The target is liver-type fatty acid-binding protein, a small carrier of fatty acids inside cells. The site in question takes in a helical stretch and the loop after it, together with several nearby strands and their turns. The binder is a nanobody, numbered straight along its chain rather than by an antibody scheme. All structures and binding effects here are computed, not measured.

Target sequence: MSYTGKYEVETQENYDAFLKTIGIPDETIEKGRNFKLVTEVVQNGNDFTWNQIYPGHTVTNKFTIGQESEMETVSGKKFKTTVRLENGKLVVNFENYQHTTEIVDGKLVETSVAGGVTLKKTSKRLA

Starting nanobody: QVQLQESGGGLVQPGGSLRLSCAASGTGSSISAAGWYRQAPGKERELVASIFGKIYEYYAESVEGRFTISRDNVKNTLYLQMNSLKPEDTAMYYCRDFLTKSWGQGTQVTVSS

Backbone model:
């Protein structure tokens, strides 16, 4: 299944609770609550280009399934991680954190779990 | 039971640097989502910086560009590198593990000429 496409956030379940659990301050939570992040994905076999489009800048991450890759956060912090493909899902694990991404009915569905709280972000396909 | 122990505070002159450490120990301890708070005399405790795994960092506007939060997974320790210190940075500094909601006892930072 191909992840290639352009997606826009339409719903987020447990947004406030999850962000509070990982230590995001209330002001930042409020500023981001209604932001409709656009994500563009280009998949070429096991190679991905993942663009997150913010006002005034785009965060671009390239990774290959199963290989350690250098990633960059919205704040410009660089870190290394390995993205795995498990049962059609993209899976990233850190200590006490799991993120999965999958396509469900043409939508990009991202699930983040930490501290017993699950954030579910569903993004509709634009193109 | 999680225990958090801060260290590295002290007296420093304006423009100086300090590195705070927060060692986590005990059952279920992990510094994967954690932050540093400070409380100056007569003020409320405020979030100074936070980190979530390898993917997120937050800095209060008053310290951005001067402070750097980091963690060492092997030592299970959270750090706050504080550079270009100013008198207004004087406060008791506390670490917090967000997943266990645990607090440390605090370490005093005093910036004075």
């Amino acid at each position: 299944m191909s992840y290639t496409g352009k997606y826009e956030v339409e719903t987020q379940e447990n947004y406030d609770a999850f962000l509070k659990t990982i230590g995001i301050p209330d002001e930042t939570i409020e500023k981001g609550r209604n932001f409709k992040l656009v994500t563009e994905v280009v998949q070429n076999g096991n190679d991905f280009t993942w663009n997150q489009i913010y006002p005034g800048h785009t965060v671009t991450n390239k990774f290959t399934i199963g290989q350690e890759s250098e990633m960059e956060t919205v704040s410009g912090k660089k870190f290394k991680t390995t993205v795995r493909l498990e049962n059609g899902k993209l899976v990233v694990n850190f200590e006490n954190y799991q993120h999965t991404t999958e396509i469900v009915d043409g939508k990009l569905v991202e699930t983040s779990v930490a501290g017993g709280v699950t954030l579910k972000k569903t993004s509709k396909r634009l193109a | 039971q999680v225990q958090l122990q801060e260290s590295g505070g002290g007296l420093v002159q304006p423009g100086g640097s300090l590195r705070l450490s927060c060692a986590a120990s005990g059952t279920g301890s992990s510094i994967s989502a954690a932050g540093w708070y400070r409380q100056a005399p007569g003020k409320e405790r405020e979030l100074v910086a936070s980190i979530f795994g390898k993917i997120y960092e937050y800095y209060a506007e008053s310290v951005e560009g001067r402070f750097t939060i980091s963690r060492d997974n092997v030592k299970n320790t959270l750090y706050l590198q504080m550079n270009s210190l100013k008198p207004e940075d004087t406060a008791m500094y506390y670490c917090r593990d967000f997943l266990t909601k645990s607090w440390g006892q605090g370490t005093q930072v005093t910036v004075s000429s």

At the outset, the binder's CDR2 lies across the target from Ile22–Pro25 to Lys77, Phe79, Phe94 and Tyr97. CDR1 and CDR3 each meet target Ile22 and Asn96. This starting design is the first lead.

## Mutant 1: position 30

With glutamine in place of Ser30 in CDR1, the binder is predicted to perform like the current lead. The serine hydrogen-bonds to target Asn96, whereas the longer glutamine finds no steady partner. That bond seems dispensable here, and the lead keeps its serine.

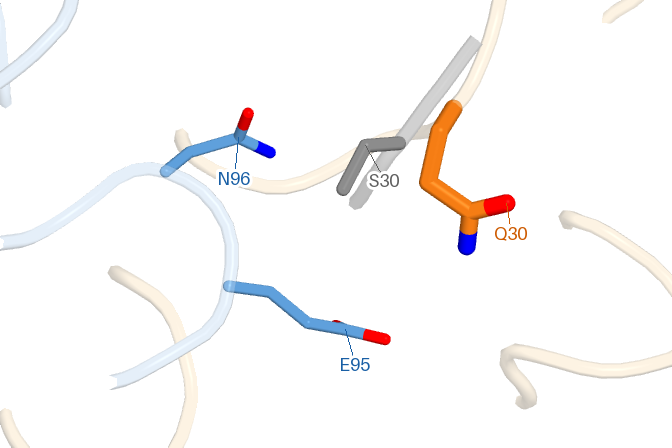
Glutamine in place of Ser30 near target Glu95 and Asn96, with the old side chain gray, the new one orange and the target's residues blue. Only one of the repeated predictions is pictured each time, with dashes for its possible hydrogen bonds; the description keeps to bonds found in a majority of the models.

## Mutant 2: position 32

In the variant with alanine in place of Ser32, also in CDR1, predicted recognition of the target is about equal to the current lead's. The hydrogen bond to target Asn96 goes with the hydroxyl, but alanine still rests against that residue. A small side chain apparently suffices, and the lead is unchanged.

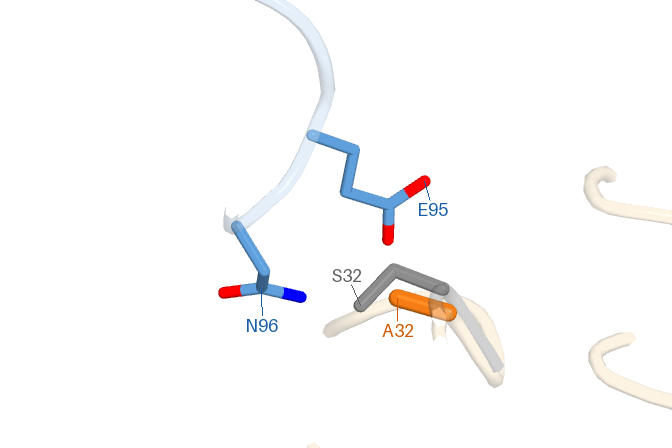
Alanine in place of Ser32, with target Glu95 and Asn96.

## Mutant 3: positions 52 and 57

Two CDR2 replacements, leucine in place of Phe52 and serine in place of Glu57, greatly weaken predicted binding. In the lead, Phe52 sits against target Ile22, Tyr97 and Ala114, while Glu57 forms a salt bridge with target Lys77. The mutant cannot be placed reliably on the target. It gives up both an aromatic ring and a charge pair, and either loss could be responsible.

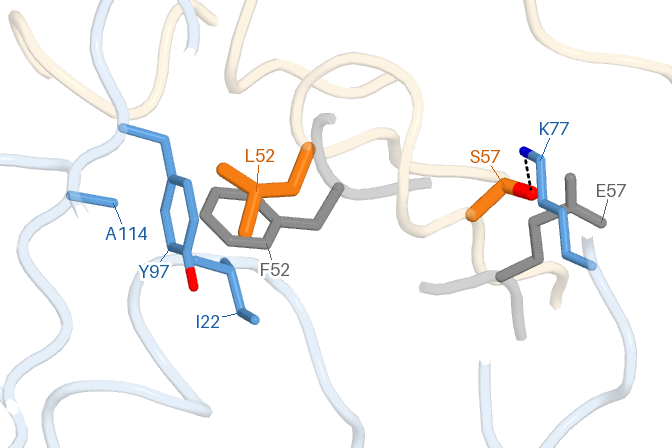
Leucine in place of Phe52 and serine in place of Glu57, with target Ile22, Lys77, Tyr97 and Ala114.

## Mutant 4: positions 54 and 56

Predicted affinity for the variant with phenylalanine in place of Lys54 and leucine in place of Tyr56 drops sharply. Both are in CDR2, where the lysine lies against target Phe79 and Phe94 and the tyrosine against target Ile24. No dependable binding arrangement emerges, so the damage cannot be traced to either replacement. Offering greasy side chains to greasy neighbors is evidently not enough.

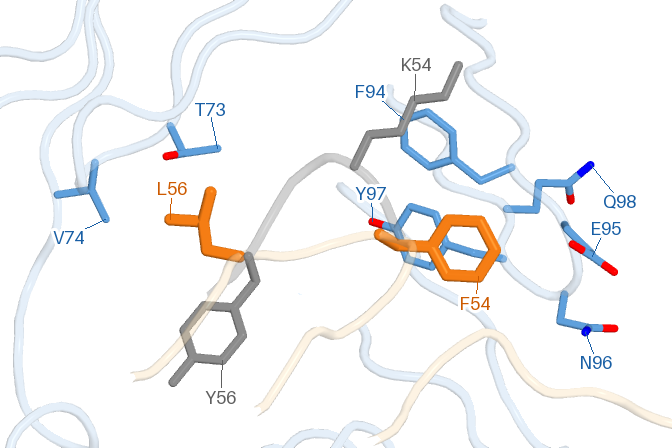
Phenylalanine in place of Lys54 and leucine in place of Tyr56, laid onto the earlier design's pose, with target Thr73, Val74 and Phe94 through Gln98.

## Mutant 5: positions 33 and 54

With leucine in place of Ala33 in CDR1 and asparagine in place of Lys54 in CDR2, the binder is predicted to fall far short of the current lead. Ala33 normally touches target Ile22, but this mutant's position on the target is uncertain. Leucine may be too large for that spot, or asparagine may lack the hydrocarbon stem that lysine lays against target Phe79 and Phe94. The starting design remains the lead.

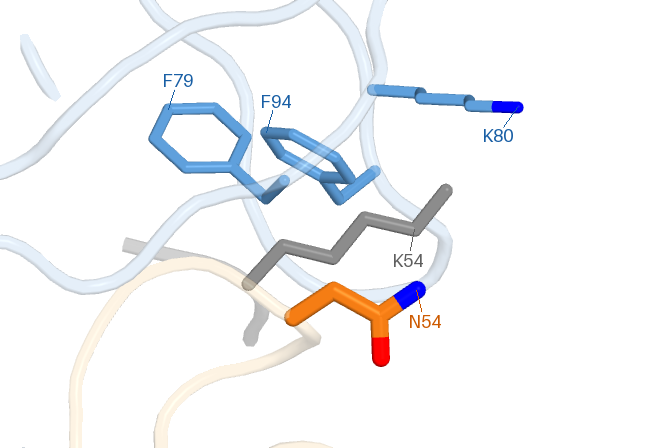
Asparagine in place of Lys54, with target Phe79, Lys80 and Phe94.

## Mutant 6: position 53

In the variant with isoleucine in place of Gly53 in CDR2, predicted recognition improves over the current lead. Glycine makes no lasting contact, while isoleucine nestles against target Phe94 and Tyr97. The binder's Ile55 loses touch with Phe94, but covering those aromatic rings with a new hydrophobic side chain probably more than compensates. This mutant becomes the lead.

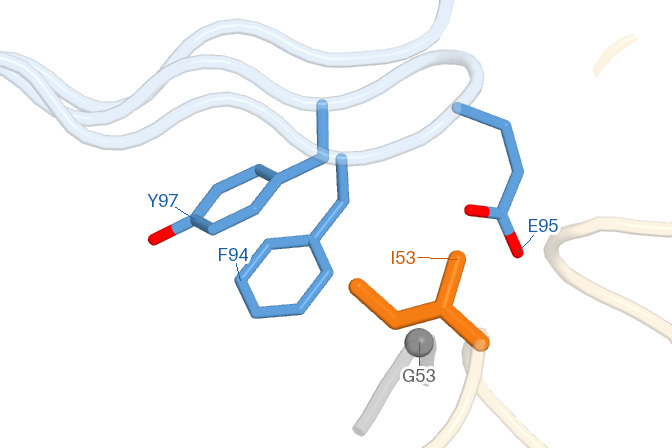
Isoleucine in place of Gly53, with target Phe94, Glu95 and Tyr97.

## Mutant 7: position 56

A CDR2 replacement, glutamine in place of Tyr56, severely weakens predicted binding. The tyrosine leans on target Ile24, and without it no trustworthy pose is found. This time the replacement stands alone, suggesting that the broad ring provides packing or loop support that a flexible amide cannot. Tyr56 stays.

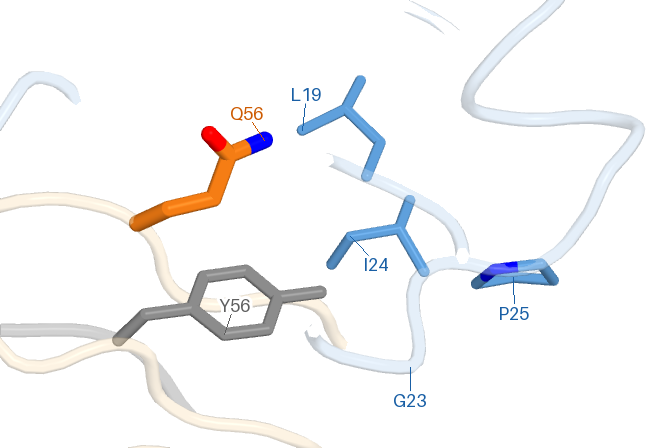
Glutamine in place of Tyr56, with target Leu19, Gly23, Ile24 and Pro25.

## Mutant 8: position 32

Predicted affinity for the variant with isoleucine in place of Ser32 in CDR1 goes down steeply. Serine's hydrogen bond to target Asn96 gives way to packing against target Glu95 and Asn96. The binder's Ser30 and Leu99 both lose Asn96, although its Ile55 regains target Phe94. Since alanine was tolerated earlier, added bulk is a likelier cause than the missing hydroxyl.

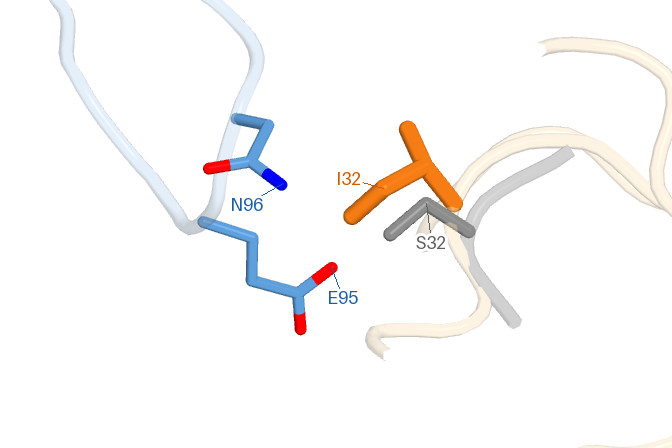
Isoleucine in place of Ser32, with target Glu95 and Asn96.

## Mutant 9: positions 55 and 99

With threonine in place of Ile55 in CDR2 and isoleucine in place of Leu99 in CDR3, the binder is predicted to underperform the current lead. Ile55 touches target Phe79, and threonine adds target Thr73 and Phe94. At position 99, isoleucine keeps target Gly115 but loses Asn96. A hydroxyl among aromatic rings could be costly, as could the altered branching at 99, but this pair does not separate them. Neither is kept.

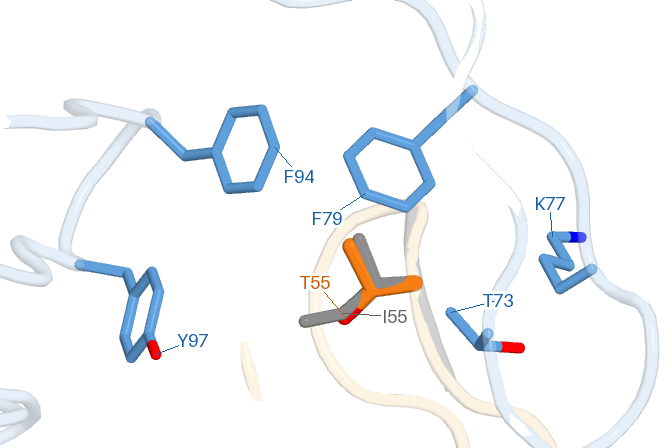
Threonine in place of Ile55, with target Thr73, Lys77, Phe79, Phe94 and Tyr97.

## Mutant 10: position 32

In the variant with lysine in place of Ser32 in CDR1, predicted recognition is far poorer than in the current lead. Lysine touches target Asn96 without the hydrogen bond and forms no salt bridge with nearby target Glu95. The binder's Ser30 and Leu99 again lose Asn96, while its Ile55 picks up target Phe94 and Tyr97. Such similar results from lysine and isoleucine point to a size limit.

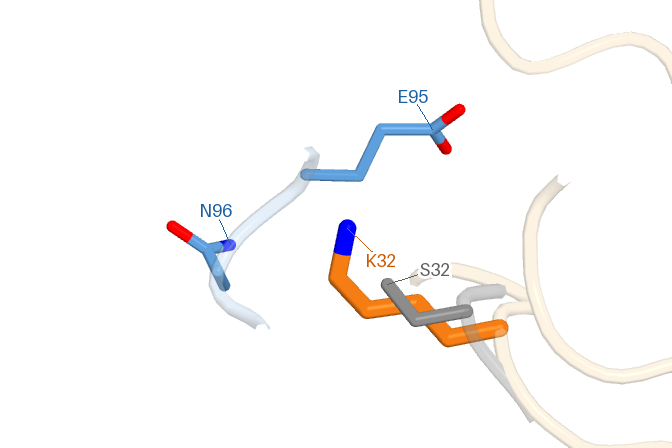
Lysine in place of Ser32, with target Glu95 and Asn96.

## Mutant 11: position 55

A CDR2 replacement, lysine in place of Ile55, greatly weakens predicted binding. The contact with target Phe79 disappears, and the nanobody adopts a different pose in which the lysine only grazes target Gly56. A positive charge is probably hard to accommodate beside the target's aromatic patch and its Lys77. The lead keeps Ile55.

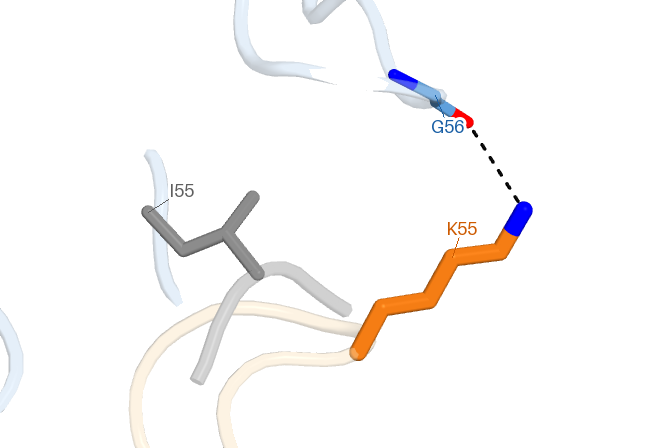
Lysine in place of Ile55 near target Gly56, with the old binder laid onto the new pose.

## Mutant 12: position 99

Predicted affinity for the variant with phenylalanine in place of Leu99 in CDR3 goes up. Leucine touches target Asn96 and Gly115, whereas the ring spreads over target Thr21, Ala114 and Gly115. The binder's Ile55 also recovers target Phe94. These small target residues plausibly leave room for a broad, flat side chain to bridge the helix and the turn. This becomes the lead, carrying Ile53 and Phe99.

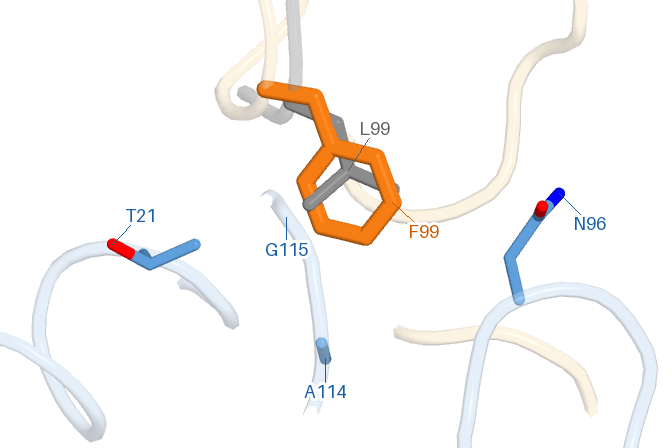
Phenylalanine in place of Leu99, with target Thr21, Asn96, Ala114 and Gly115.

## Mutant 13: position 99

With threonine in place of Phe99 in CDR3, the binder is predicted to do much worse than the current lead. Threonine retains target Gly115 but loses Thr21 and Ala114, presumably because it is too short to span the gap. Extra packing between the binder's Glu57 and target Lys77 does not make up for it.

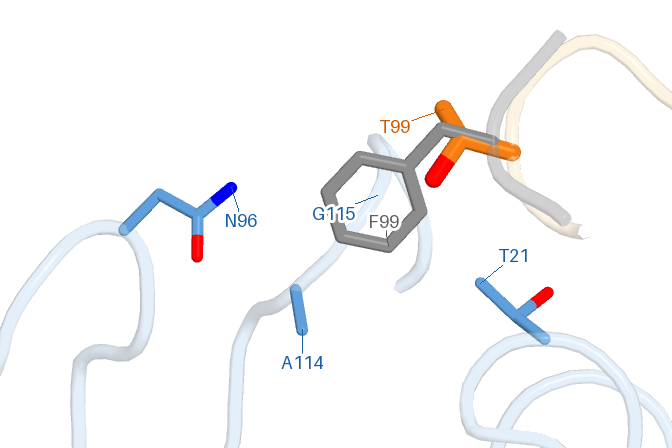
Threonine in place of Phe99, with target Thr21, Asn96, Ala114 and Gly115.

## Mutant 14: position 99

In the variant with isoleucine in place of Phe99, predicted recognition is poorer than in the current lead. Like threonine, isoleucine reaches only target Gly115, though the setback is milder. Hydrophobic bulk seems to help at this CDR3 position, with the ring's reach helping further. Phe99 stays.

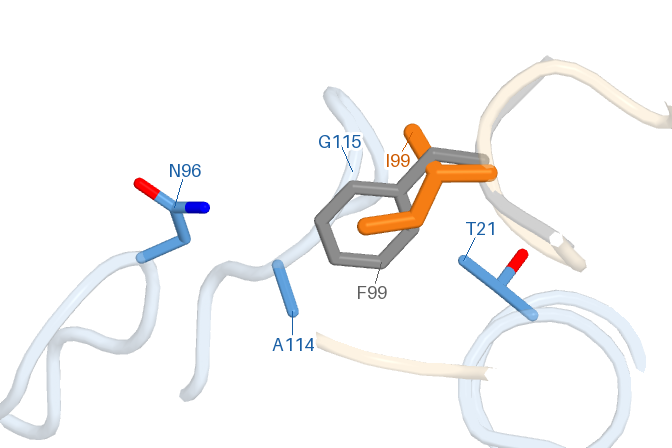
Isoleucine in place of Phe99, with target Thr21, Asn96, Ala114 and Gly115.

## Mutant 15: position 54

A CDR2 replacement, tryptophan in place of Lys54, sharply weakens predicted binding. In the current lead, the lysine merely brushes target Lys77 and Phe79. Tryptophan settles against target Phe79 and Phe94, and the binder's Glu57 gains packing on Lys77. These contacts look favorable and do not explain the result. Lys54 is retained.

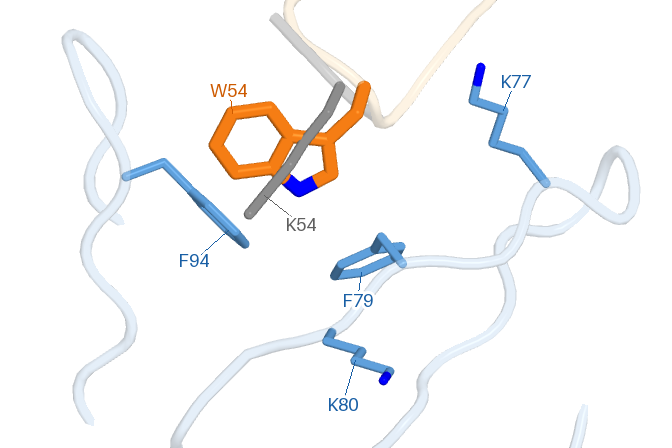
Tryptophan in place of Lys54, with target Lys77, Phe79, Lys80 and Phe94.

## Mutant 16: positions 30 and 50

Predicted affinity for the variant with glutamine in place of Ser30 in CDR1 and asparagine in place of Ser50 in CDR2 goes down. Ser30 now hydrogen-bonds to target Glu95, while glutamine only skims target Asn96. Asparagine preserves serine's hydrogen bond to the backbone of target Gly23, and the binder's Ile55 and Glu57 gain packing on target Thr73 and Lys77, respectively. The glutamine was harmless earlier, but in another background and with Ser30 bonded differently, so asparagine cannot take the blame alone. Both serines stay.

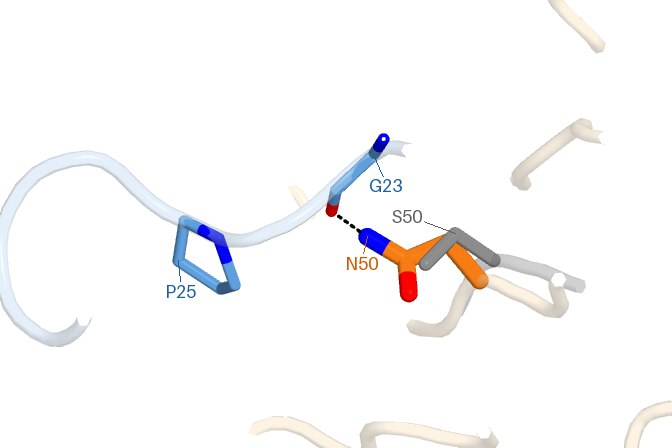
Asparagine in place of Ser50, with target Gly23 and Pro25.

## Mutant 17: positions 33 and 55

With serine in place of Ala33 in CDR1 and leucine in place of Ile55 in CDR2, the binder is predicted to outperform the current lead. Serine trades alanine's contact with target Ile22 for a hydrogen bond to the backbone of target Thr21. Leucine covers target Phe79, Phe94 and Tyr97, just as isoleucine does. The binder's Ser50 and Phe98 also gain packing on target Gly23 and Thr21, respectively. The new hydrogen bond, a better-fitting leucine or both could account for the gain, and the pair is carried forward.

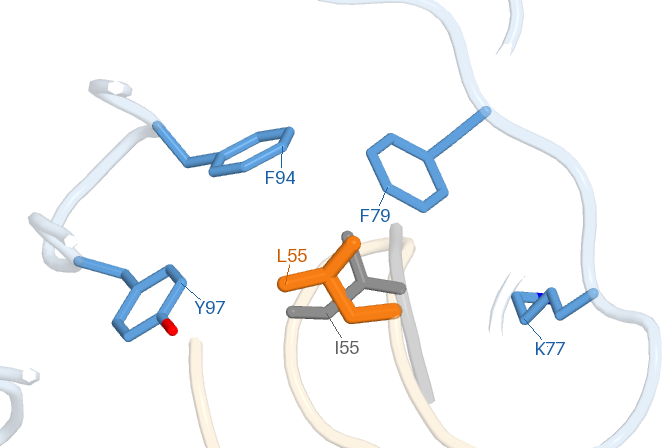
Leucine in place of Ile55, with target Lys77, Phe79, Phe94 and Tyr97.

## The resulting design and the target's preferences

The best design overall carries Ser33, Ile53, Leu55 and Phe99. It is predicted to bind far better than the starting nanobody, with a confidently modelled interface.

Final sequence: QVQLQESGGGLVQPGGSLRLSCAASGTGSSISSAGWYRQAPGKERELVASIFIKLYEYYAESVEGRFTISRDNVKNTLYLQMNSLKPEDTAMYYCRDFFTKSWGQGTQVTVSS

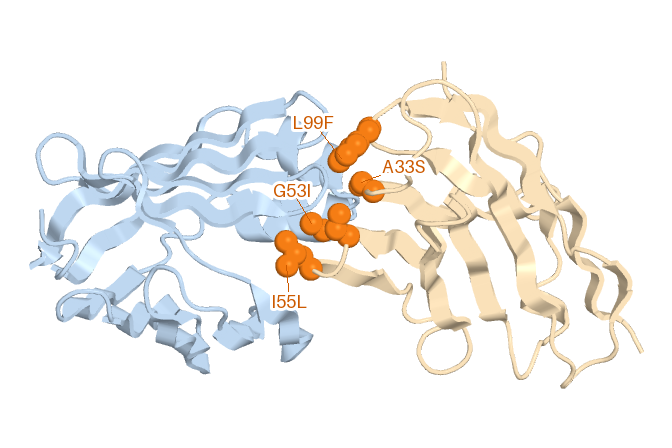
The whole final complex, with the target pale blue, the binder pale orange and the side chains that differ from the start as orange spheres.

The predictions favor a hydrophobic CDR2 core, with binder Ile53 and Leu55 covering the target's aromatic patch of Phe79, Phe94 and Tyr97. They also favor rings at binder position 56, against target Ile24, and position 99, spanning target Thr21, Ala114 and Gly115. Binder Phe52 and the salt bridge from binder Glu57 to target Lys77 are worth preserving, though they were only changed together.

Around that core, the predictions favor small side chains. Binder position 32 accepts serine or alanine beside target Asn96, and binder Ser33 and Ser50 bond to the target backbone at Thr21 and Gly23, although neither serine's contribution was isolated. The binder changes to avoid are bulk at 32, lysine at 55, glutamine at 56 and a shorter side chain at 99. Lysine remains the safest choice at 54, where tryptophan is predicted to bind much worse despite its closer packing.